# Nanobody variants against a HepT-like domain: a residue-by-residue account

The site on this target is awkward because it mixes chemistries at close quarters. Arginines and acidic side chains crowd the same helices, with leucines and a few other nonpolar residues scattered among them. A binder has to cover the greasy patches, give the charged groups suitable partners, and avoid setting like charges against each other.

The target is a HepT-like domain-containing protein from bacteria, and the binder is a nanobody. Every structure and every effect on binding described here was computed by a structure prediction model that scores the interface; nothing was measured.

Target sequence: MLWSAGTRGYFMNKQTILEQVRWELGCLERLEYLARELYAVPEAARRPWDAAAAAKYISDMFRGLENLCKRKSRYLSEPFPEGPDSHAQILKDFLGPEGPGHTLDPEIVHRLRLYKGFRHRFIHGYGFELDWEVVEEPLRLLPETIDALRVTWNLWLDSLP
Starting nanobody sequence: QVKLEESGGGLVQAGGSLRLSCAASGRTSNIYAMGWFRQTPGKERELVAAIALRTGYTHYADSVKGRFTISRDNAKSTVYLQMNSLKPEDTAVYYCAAHASGSIQSYWGPGTQVTVSS

The predicted pose of the binder on its target:
């Protein structure tokens, strides 16, 4: 794929960022459906894998947010955090005064911080089985959190000149 | 594919109230969020409020928090904006917008004028 000669491959036009963000929002939409389906499984039918699946969905939501933030930084030609504390800095920038999440409700902000920590614990798993009690409420709240992110990012897209 | 139609605008004295409605028609099953934007002449369009249709999540601009309430009636594919304690700076054309899965662009209504006299 050829980049525009005007930016030598560093510039991304508006059509490209629209397509990229919409693709990520579509992935989040699918994740929302999976979360709702998993939460709807009756306790009597719950499988040993279901807690791990919930943890994976929670982790994937946060990765989707980071992907969106990276696409924004590339579009705006802004530096993107790297290194050992990059996840915390990415969330901080997203929620900061110039970030797309600046006006998110405090409850959503709280969940995003918990979800960031949950992703870290899942990645570092020592083979310990997750209890459903640990993932149940984060999973229950995941669809609303995803909807908040989808609204937020569409508003950011609508703000582009 | 989706048509949006606003209603409920008009002239009101400062401190008064208005209720805007936005009805969506056409292929409404893919709409996952709707909202209200406003624009005054010579200025960029700004968000007022948005709602996610499945979960009911709401988002408000700081300038309207506590005064405006967005709500939905999914059976009618309609959202409402209850505007209380109106101020002259709320004067604008109010546009309904909708976001649908699989669409790159937002859908927009033609707008309705709200005028708040002092």
């Amino acid at each position: 794929m050829l980049w525009s000669a005007g930016t030598r491959g560093y510039f991304m036009n508006k059509q490209t960022i629209l397509e990229q963000v919409r693709w990520e929002l579509g992935c989040l939409e699918r994740l929302e459906y999976l979360a709702r389906e998993l939460y709807a499984v009756p306790e009597a039918a719950r499988r040993p894998w279901d807690a791990a699946a919930a943890a994976k969905y929670i982790s994937d939501m946060f990765r989707g947010l980071e992907n969106l933030c990276k696409r924004k930084s590339r579009y705006l030609s802004e530096p993107f955090p790297e290194g050992p504390d990059s996840h915390a800095q990415i969330l901080k920038d997203f929620l900061g005064p110039e970030g797309p999440g600046h006006t998110l409700d405090p409850e959503i902000v709280h969940r995003l911080r918990l979800y960031k920590g949950f992703r870290h614990r899942f990645i570092h798993g020592y083979g310990f089985e997750l209890d459903w009690e640990v993932v149940e409420e984060p999973l229950r709240l995941l669809p609303e959190t995803i909807d908040a992110l989808r609204v937020t990012w569409n508003l950011w897209l609508d703000s582009l000149p | 594919q989706v048509k949006l139609e606003e209603s409920g605008g008009g002239l009101v004295q400062a401190g008064g109230s208005l209720r805007l409605s936005c009805a969506a028609s056409g292929r409404t099953s893919n709409i996952y969020a709707m909202g209200w934007f406003r624009q005054t002449p010579g200025k960029e369009r700004e968000l007022v409020a948005a709602i996610a249709l499945r979960t009911g999540y709401t988002h408000y601009a700081d300038s309207v928090k506590g005064r405006f309430t967005i709500s939905r009636d999914n059976a009618k594919s309609t959202v409402y904006l209850q505007m209380n304690s109106l101020k002259p700076e709320d004067t604008a054309v109010y546009y309904c917008a909708a976001h649908a899965s699989g669409s790159i662009q937002s859908y927009w209504g033609p707008g309705t004028q709200v005028t708040v006299s002092s």

Residues are numbered sequentially along each chain, not by an antibody scheme. The starting design is the first reference, and a variant replaces it only if it is predicted to bind better.

In the starting model, the binder's Tyr32 (CDR1) packs on the target's Arg150 and hydrogen-bonds to Asn154. In CDR2, Arg54 lies on Arg36, Thr55 meets Pro143, Glu144 and Asp147, and Tyr57 covers Ile108, Glu144 and Ala148. The framework residues Phe37 and Leu47 pack on Leu155. CDR3 supplies His99, Ser101, Ser103, Ile104 and Ser106, which contact the target mainly around Leu18, Arg22, Glu29, Asn154 and Asp158.

1. The variant with glycine in place of Ser103 and leucine in place of Gln105 is predicted to bind worse than the reference. Ser103 makes a backbone hydrogen bond to the target's Arg22, whereas Gly103 only grazes it. Gln105 has marginal contact with Leu18 and Arg22, and Leu105 does no better. The neighboring Ile104 also loses its packing on Leu18. Probably the new leucine finds no nonpolar partner to repay these losses.

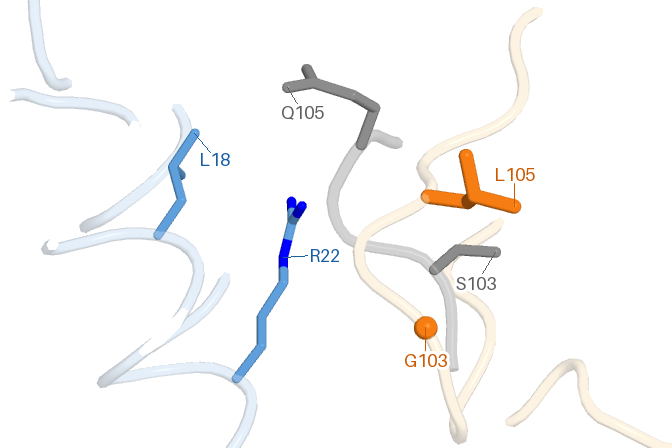
Glycine in place of Ser103 and leucine in place of Gln105, near the target's Leu18 and Arg22 (old side chains gray, new ones orange, target blue). In every panel, a dashed line is a polar contact in that particular model; some don't hold up in repeat predictions, and the text doesn't count them.

2. With serine in place of Arg54, phenylalanine in place of His99 and glycine in place of Ser103, the predicted effect is strongly negative. Arg54 packs on the target's Arg36 despite the like charge there and at Arg150. His99 packs on Asn154 and hydrogen-bonds to Asp158, and Ser103 holds Arg22. The model settles on no reliable placement for the variant, so its new contacts cannot be read. Serine is much smaller than arginine and may give up the cover over Arg36, but the three substitutions are not separated.

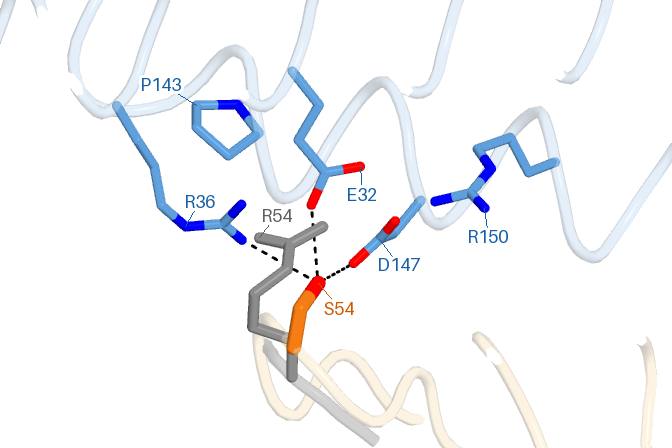
Serine in place of Arg54, with the target's Glu32, Arg36, Pro143, Asp147 and Arg150.

3. Serine in place of Ile104 with tyrosine in place of Gln105 is strongly disfavored by the calculation. In the reference, Ile104 packs on the target's Leu18 and Glu19 and makes a backbone hydrogen bond to Arg22, while Gln105 contributes little. The variant has no dependable pose. A likely cost is that serine, small and polar, offers little to Leu18.

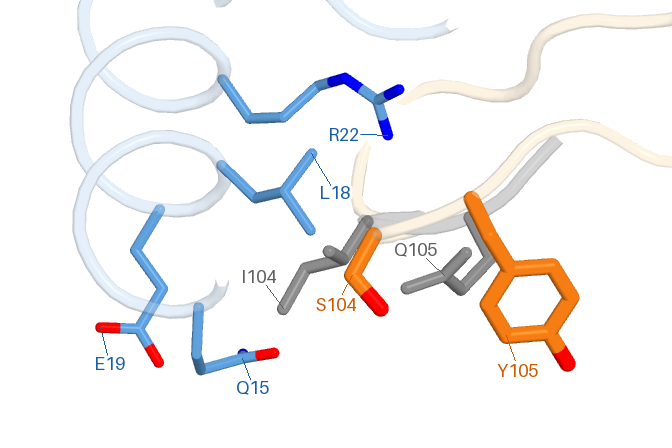
Serine in place of Ile104 and tyrosine in place of Gln105, near the target's Gln15, Leu18, Glu19 and Arg22.

4. Tryptophan in place of Ile104, combined with asparagine in place of Ser106, is predicted to be harmful, though the pose remains readable. Trp104 keeps the backbone hydrogen bond to the target's Arg22 and packs on Gln15, Glu19 and Arg22, but no longer on Leu18. Asn106 still hydrogen-bonds to Asp158, as Ser106 does. The larger side chain has perhaps exchanged a nonpolar partner for polar and charged ones, a poor trade for an aromatic ring.

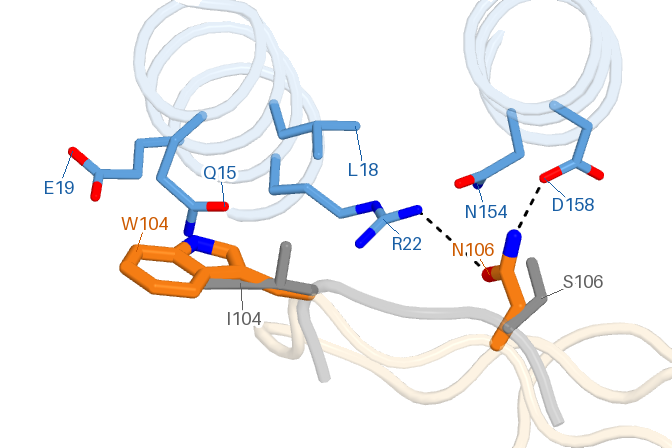
Tryptophan in place of Ile104 and asparagine in place of Ser106, with the target's Leu18, Glu19, Arg22, Asn154 and Asp158 among the residues drawn.

5. Histidine in place of Tyr57, alanine in place of Thr58 and tryptophan in place of Ile104 together are predicted to bind far worse. Tyr57 packs on the target's Ile108, Glu144 and Ala148; Thr58 merely brushes Asp105. No trustworthy pose emerges for the variant. Histidine is smaller and more polar than tyrosine, so it may cover Ile108 and Ala148 less well, but the share of each substitution is unknown.

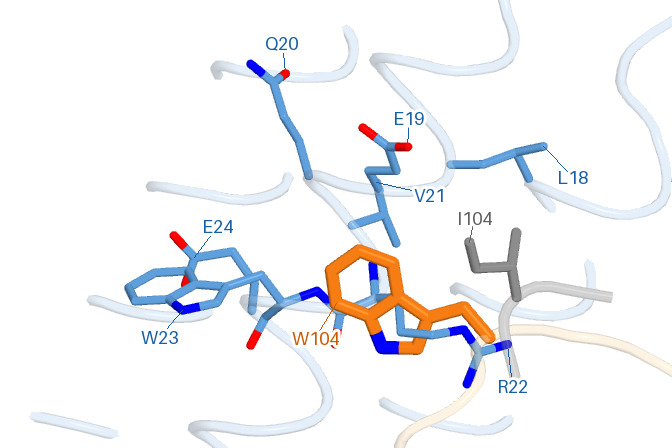
Tryptophan in place of Ile104, laid onto the earlier design's pose, near the target's Leu18, Glu19, Arg22 and Trp23.

6. A variant carrying lysine in place of Arg54, lysine in place of Thr58 and glutamate in place of Ala100 has a large negative predicted effect. Lys54 retains the positive charge of Arg54, and Lys58 would bring another toward the target's Asp105, which looks reasonable on paper. Ala100 has no steady contact to lose. With no well-defined pose, the contacts do not explain the drop.

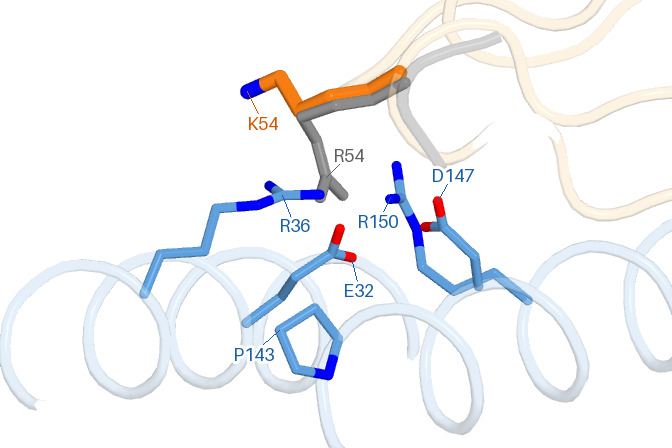
Lysine in place of Arg54, with the target's Glu32, Arg36, Pro143, Asp147 and Arg150.

7. Tryptophan in place of Gly102 and tyrosine in place of Ile104 are, as a pair, predicted to be very harmful. Gly102 has no steady contact with the target, while Ile104 provides the packing on Leu18 and Glu19 and the backbone hydrogen bond to Arg22. The model cannot place the variant with confidence. Two bulky aromatic residues may simply be too much for this short stretch of CDR3.

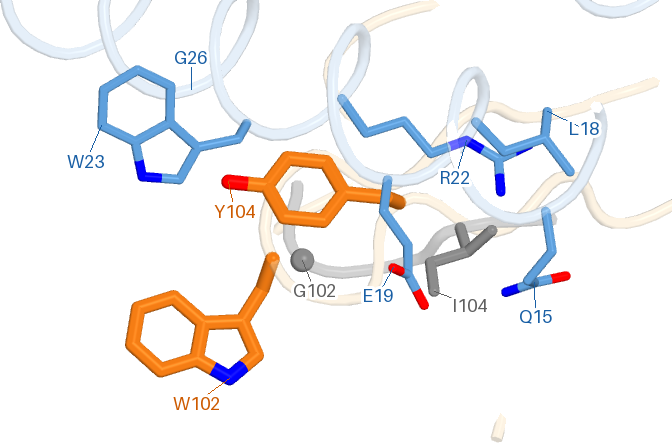
Tryptophan in place of Gly102 and tyrosine in place of Ile104, with the target's Leu18, Glu19, Arg22 and Trp23 among the residues drawn.

8. Phenylalanine in place of Ser29, serine in place of Asn30 and proline in place of Ile104 give a variant that is predicted to bind far worse. Ser29 and Asn30, both in CDR1, make no steady contact with the target, so Ile104 is the only one of the three with known interactions to lose. Proline is smaller than isoleucine and may cover Leu18 less well. The pose is too uncertain to check this.

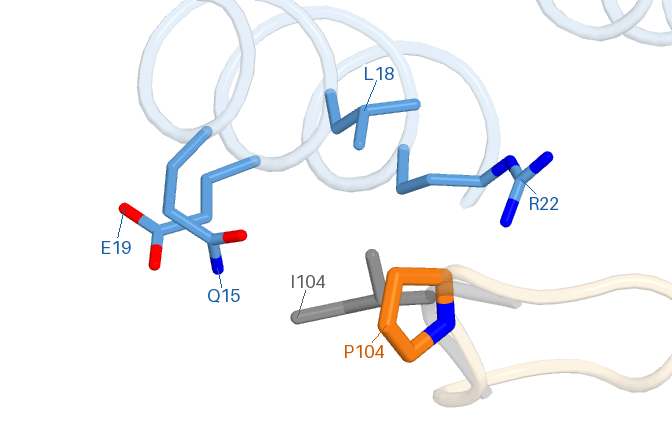
Proline in place of Ile104, near the target's Gln15, Leu18, Glu19 and Arg22.

9. The calculation strongly disfavors leucine in place of Tyr57 with phenylalanine in place of Ile104. Both new side chains are nonpolar, so greasiness alone does not satisfy these positions in this pairing. Leucine lacks the broad ring that Tyr57 lays against the target's Ile108, Glu144 and Ala148, which may matter. Again the modelled pose is unreliable and the two effects stay entangled.

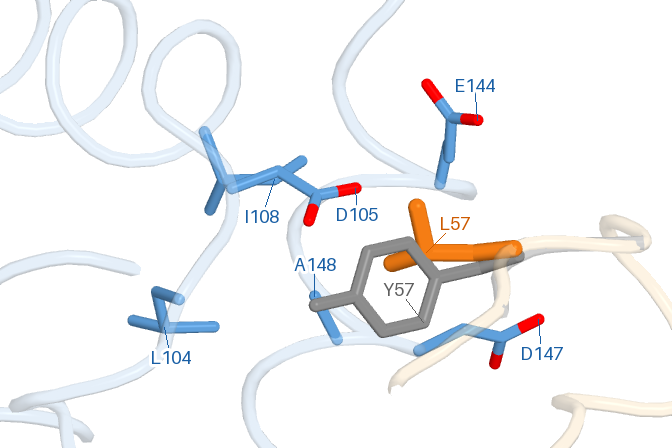
Leucine in place of Tyr57, laid onto the earlier design's pose, near the target's Leu104, Ile108, Glu144, Asp147 and Ala148.

10. For histidine in place of Arg54 and arginine in place of Thr55, the predicted effect is heavily negative. Thr55 packs on the target's Pro143, Glu144 and Asp147 and hydrogen-bonds to Asp147. Arginine's charge should suit the two acids, but it is far larger than threonine and may not fit so close a contact. No firm pose is available to test that.

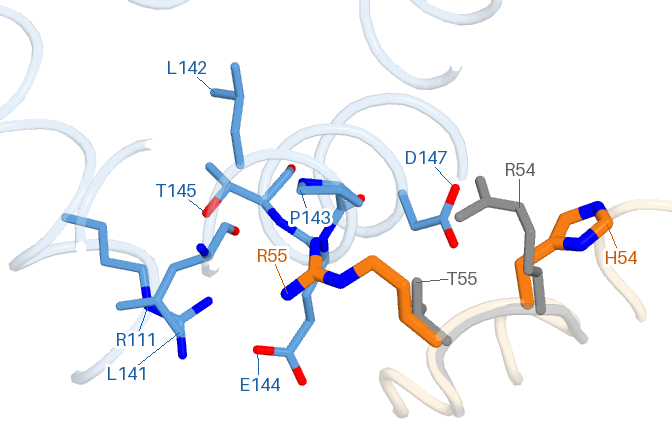
Histidine in place of Arg54 and arginine in place of Thr55, laid onto the earlier design's pose, with the target's Pro143, Glu144 and Asp147 among the residues drawn.

11. Arginine in place of Tyr32, together with aspartate in place of Ala100, is predicted to be severely harmful. Tyr32 packs on the target's Arg150 and hydrogen-bonds to Asn154; Ala100 touches nothing steadily. Arg32 would probably set a second positive charge against Arg150. The variant's own contacts remain undefined.

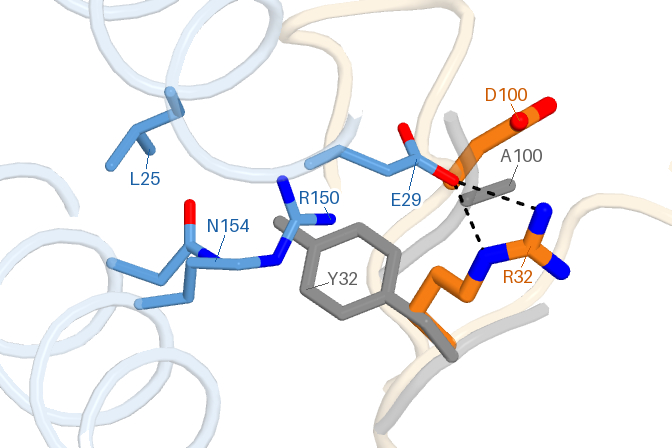
Arginine in place of Tyr32 and aspartate in place of Ala100, near the target's Leu25, Glu29, Arg150 and Asn154.

12. Glutamate in place of Arg54, tryptophan in place of Tyr57 and tryptophan in place of Ser103 make a variant that is predicted to bind far worse than the reference. Glu54 would replace a like-charge clash with attraction to the target's Arg36 and Arg150, and Trp57 stays aromatic. Neither feature rescues the combination. The pose is unresolved, and the contacts give no clear reason.

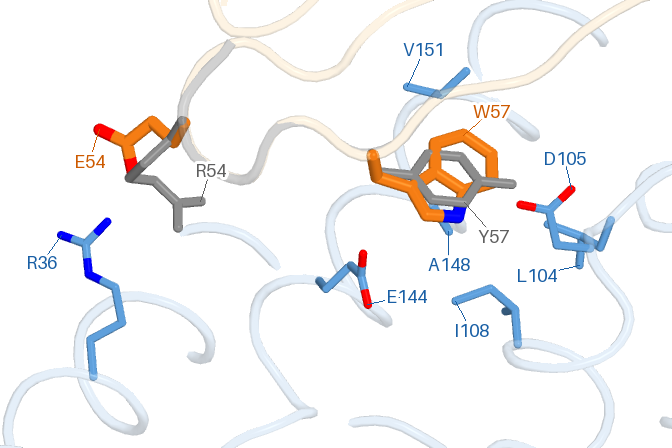
Glutamate in place of Arg54 and tryptophan in place of Tyr57, laid onto the earlier design's pose, with the target's Arg36, Ile108, Glu144, Ala148 and Val151 among the residues drawn.

13. Serine in place of Arg54, proline in place of Ile104 and leucine in place of Gln105 are jointly disfavored by a wide margin in the calculation. Arg54 and Ile104 hold separate parts of the target, Arg36 on one side and Leu18, Glu19 and Arg22 on the other. Replacing both with smaller side chains may loosen two contacts at once, although the model offers no secure pose to confirm it.

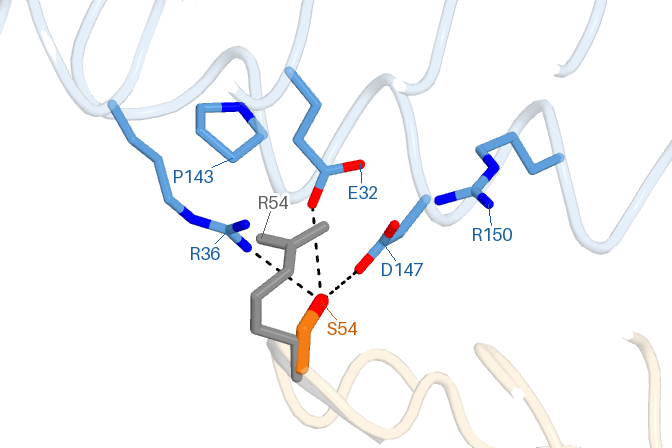
Serine in place of Arg54, near the target's Glu32, Arg36, Pro143, Asp147 and Arg150.

14. A large negative effect is predicted for histidine in place of Tyr32, lysine in place of Ala33 and threonine in place of Tyr57. Ala33 only skims the target's Val151, but the two tyrosines are substantial contacts. Threonine is much smaller than tyrosine and has no ring, so cover over Ile108 and Ala148 probably shrinks. The variant's placement is not reliable, and no single substitution can be blamed.

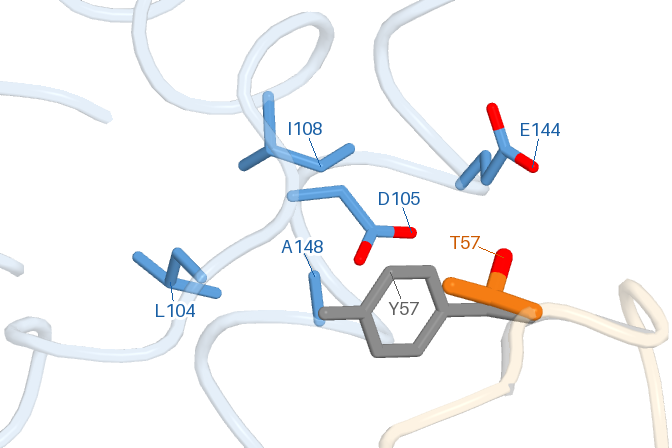
Threonine in place of Tyr57, laid onto the earlier design's pose, near the target's Leu104, Asp105, Ile108, Glu144 and Ala148.

15. Phenylalanine in place of Tyr57, asparagine in place of His99 and arginine in place of Ser106 yield a variant that is predicted to bind far worse. Phe57 keeps the ring and loses only the hydroxyl, while Arg106 would bring a positive charge toward the target's Asp158. Both look tolerable on paper. With no credible pose, the known contacts do not account for the result.

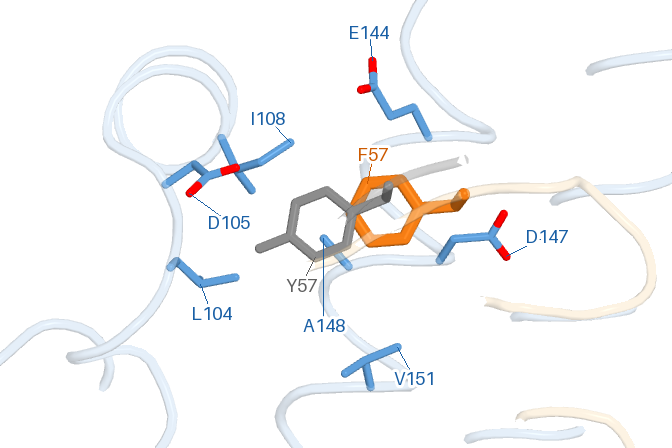
Phenylalanine in place of Tyr57, with the target's Ile108, Glu144, Asp147, Ala148 and Val151 among the residues drawn.

16. Phenylalanine in place of His99, leucine in place of Gln105 and tyrosine in place of Ser106 are together predicted to bind far better, and all three are carried forward in the new reference. Phe99 packs on the target's Asn154 and Leu155, and Leu105 now reaches Leu157. Tyr106 packs on Asn154 and Asp158 and hydrogen-bonds to the backbone of Asn154. Elsewhere, Arg45 gains a salt bridge with Asp158 and Tyr32 a hydrogen bond to the backbone of Arg150, while Ile104 leaves Leu18. The likely gain is nonpolar side chains meeting nonpolar partners, but the three are not tested apart.

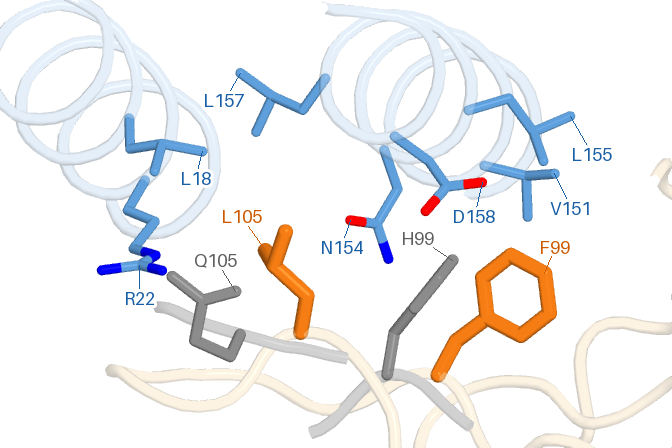
Phenylalanine in place of His99 and leucine in place of Gln105, with the target's Asn154, Leu155, Leu157 and Asp158 among the residues drawn.

17. Against this new reference, arginine in place of Tyr32, asparagine in place of Ser103 and valine in place of Tyr106 are predicted to be very harmful. Tyr32 now bonds to both the backbone of the target's Arg150 and Asn154, and Tyr106 holds Asn154 and Asp158. Ser103 has only slight contact with Arg22. Valine's side chain cannot hydrogen-bond as tyrosine's does, which may contribute. The pose is indistinct, and the reference is kept.

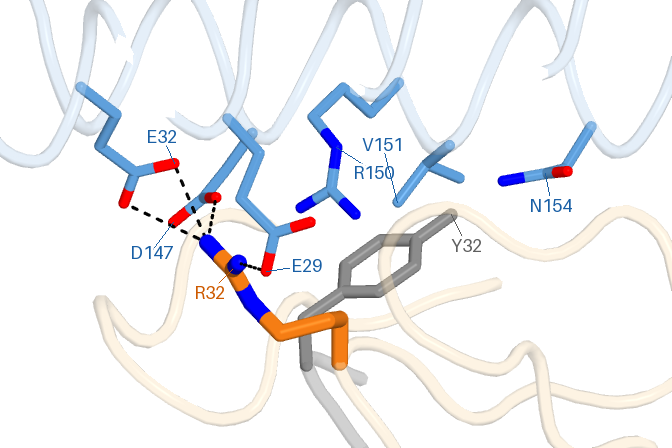
Arginine in place of Tyr32, with the target's Glu29, Asp147, Arg150, Val151 and Asn154 among the residues drawn.

18. Glycine in place of Ser103 with proline in place of Ile104 is favored by the calculation, a plain gain, and both substitutions join the reference. Ser103 barely meets the target's Arg22 beforehand, and Ile104 has no steady contact. Afterwards, Gly103 and Pro104 each make a backbone hydrogen bond to Arg22. Tyr57 also packs on Val151, and Tyr106 bonds to the side chain of Asn154 instead of its backbone. Tyr32 loses its bond to Asn154, and Ser101 its bond to Glu29. The new hold on Arg22 probably outweighs these losses.

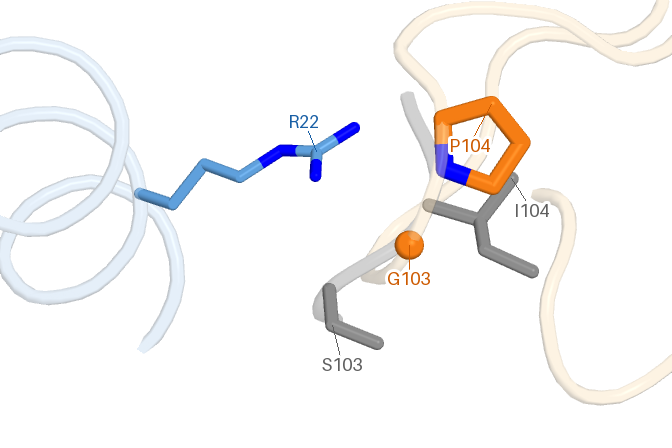
Glycine in place of Ser103 and proline in place of Ile104, near the target's Arg22.

The last variant is the overall best, and it is predicted to bind far better than the starting design. It differs from the start at five CDR3 positions: Phe99, Gly103, Pro104, Leu105 and Tyr106.

Final nanobody sequence: QVKLEESGGGLVQAGGSLRLSCAASGRTSNIYAMGWFRQTPGKERELVAAIALRTGYTHYADSVKGRFTISRDNAKSTVYLQMNSLKPEDTAVYYCAAFASGGPLYYWGPGTQVTVSS

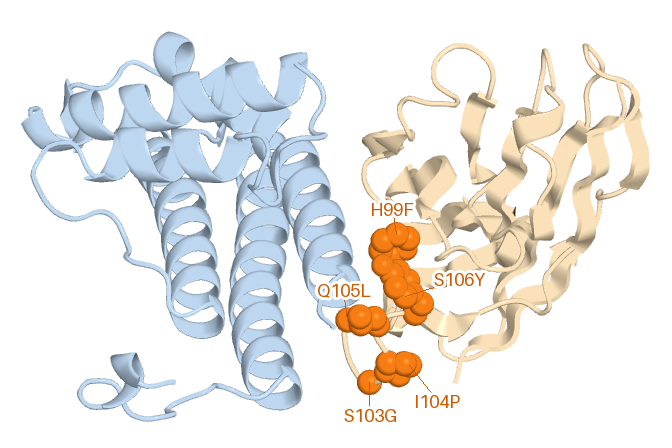
The whole final complex, with the target in pale blue, the binder in pale orange and the side chains that differ from the start as orange spheres.

## What this target wants from a binder

The predictions favor a CDR3 that is nonpolar where the target is nonpolar. Phenylalanine at 99 and leucine at 105 suit Leu155 and Leu157, with tyrosine at 106 serving Asn154 and Asp158. These three arrived together, and both Phe99 and Leu105 also appear in variants that are predicted to be worse, so their value seems to depend on their surroundings. The same holds for Gly103 and Pro104: they are favored as a pair once the rest of CDR3 has changed, when their backbones can hold Arg22. Large aromatics at 104 are best avoided on this evidence, though always with a second change present.

In CDR1 and CDR2, the predictions favor leaving the contact residues alone. Tyr32 meets Arg150, and arginine there is a poor prospect. Arg54 on Arg36 looks odd on charge grounds, yet every variant that replaces it, even with lysine or glutamate, is predicted to be far worse. Tyr57 calls for a broad aromatic side chain with its hydroxyl, and Thr55 for a small polar one beside Asp147. None of these positions is tested alone, so this is a reason for caution, not proof that each residue is essential.

Among the untested framework residues, Phe37 and Leu47 cover Leu155, while Arg45 and Lys65 pair with Asp158 and Asp105. They are sensible to keep. The broader lesson is to match nonpolar with nonpolar, give the acids a positive or hydrogen-bonding partner, and judge each CDR3 substitution in the context of its neighbors.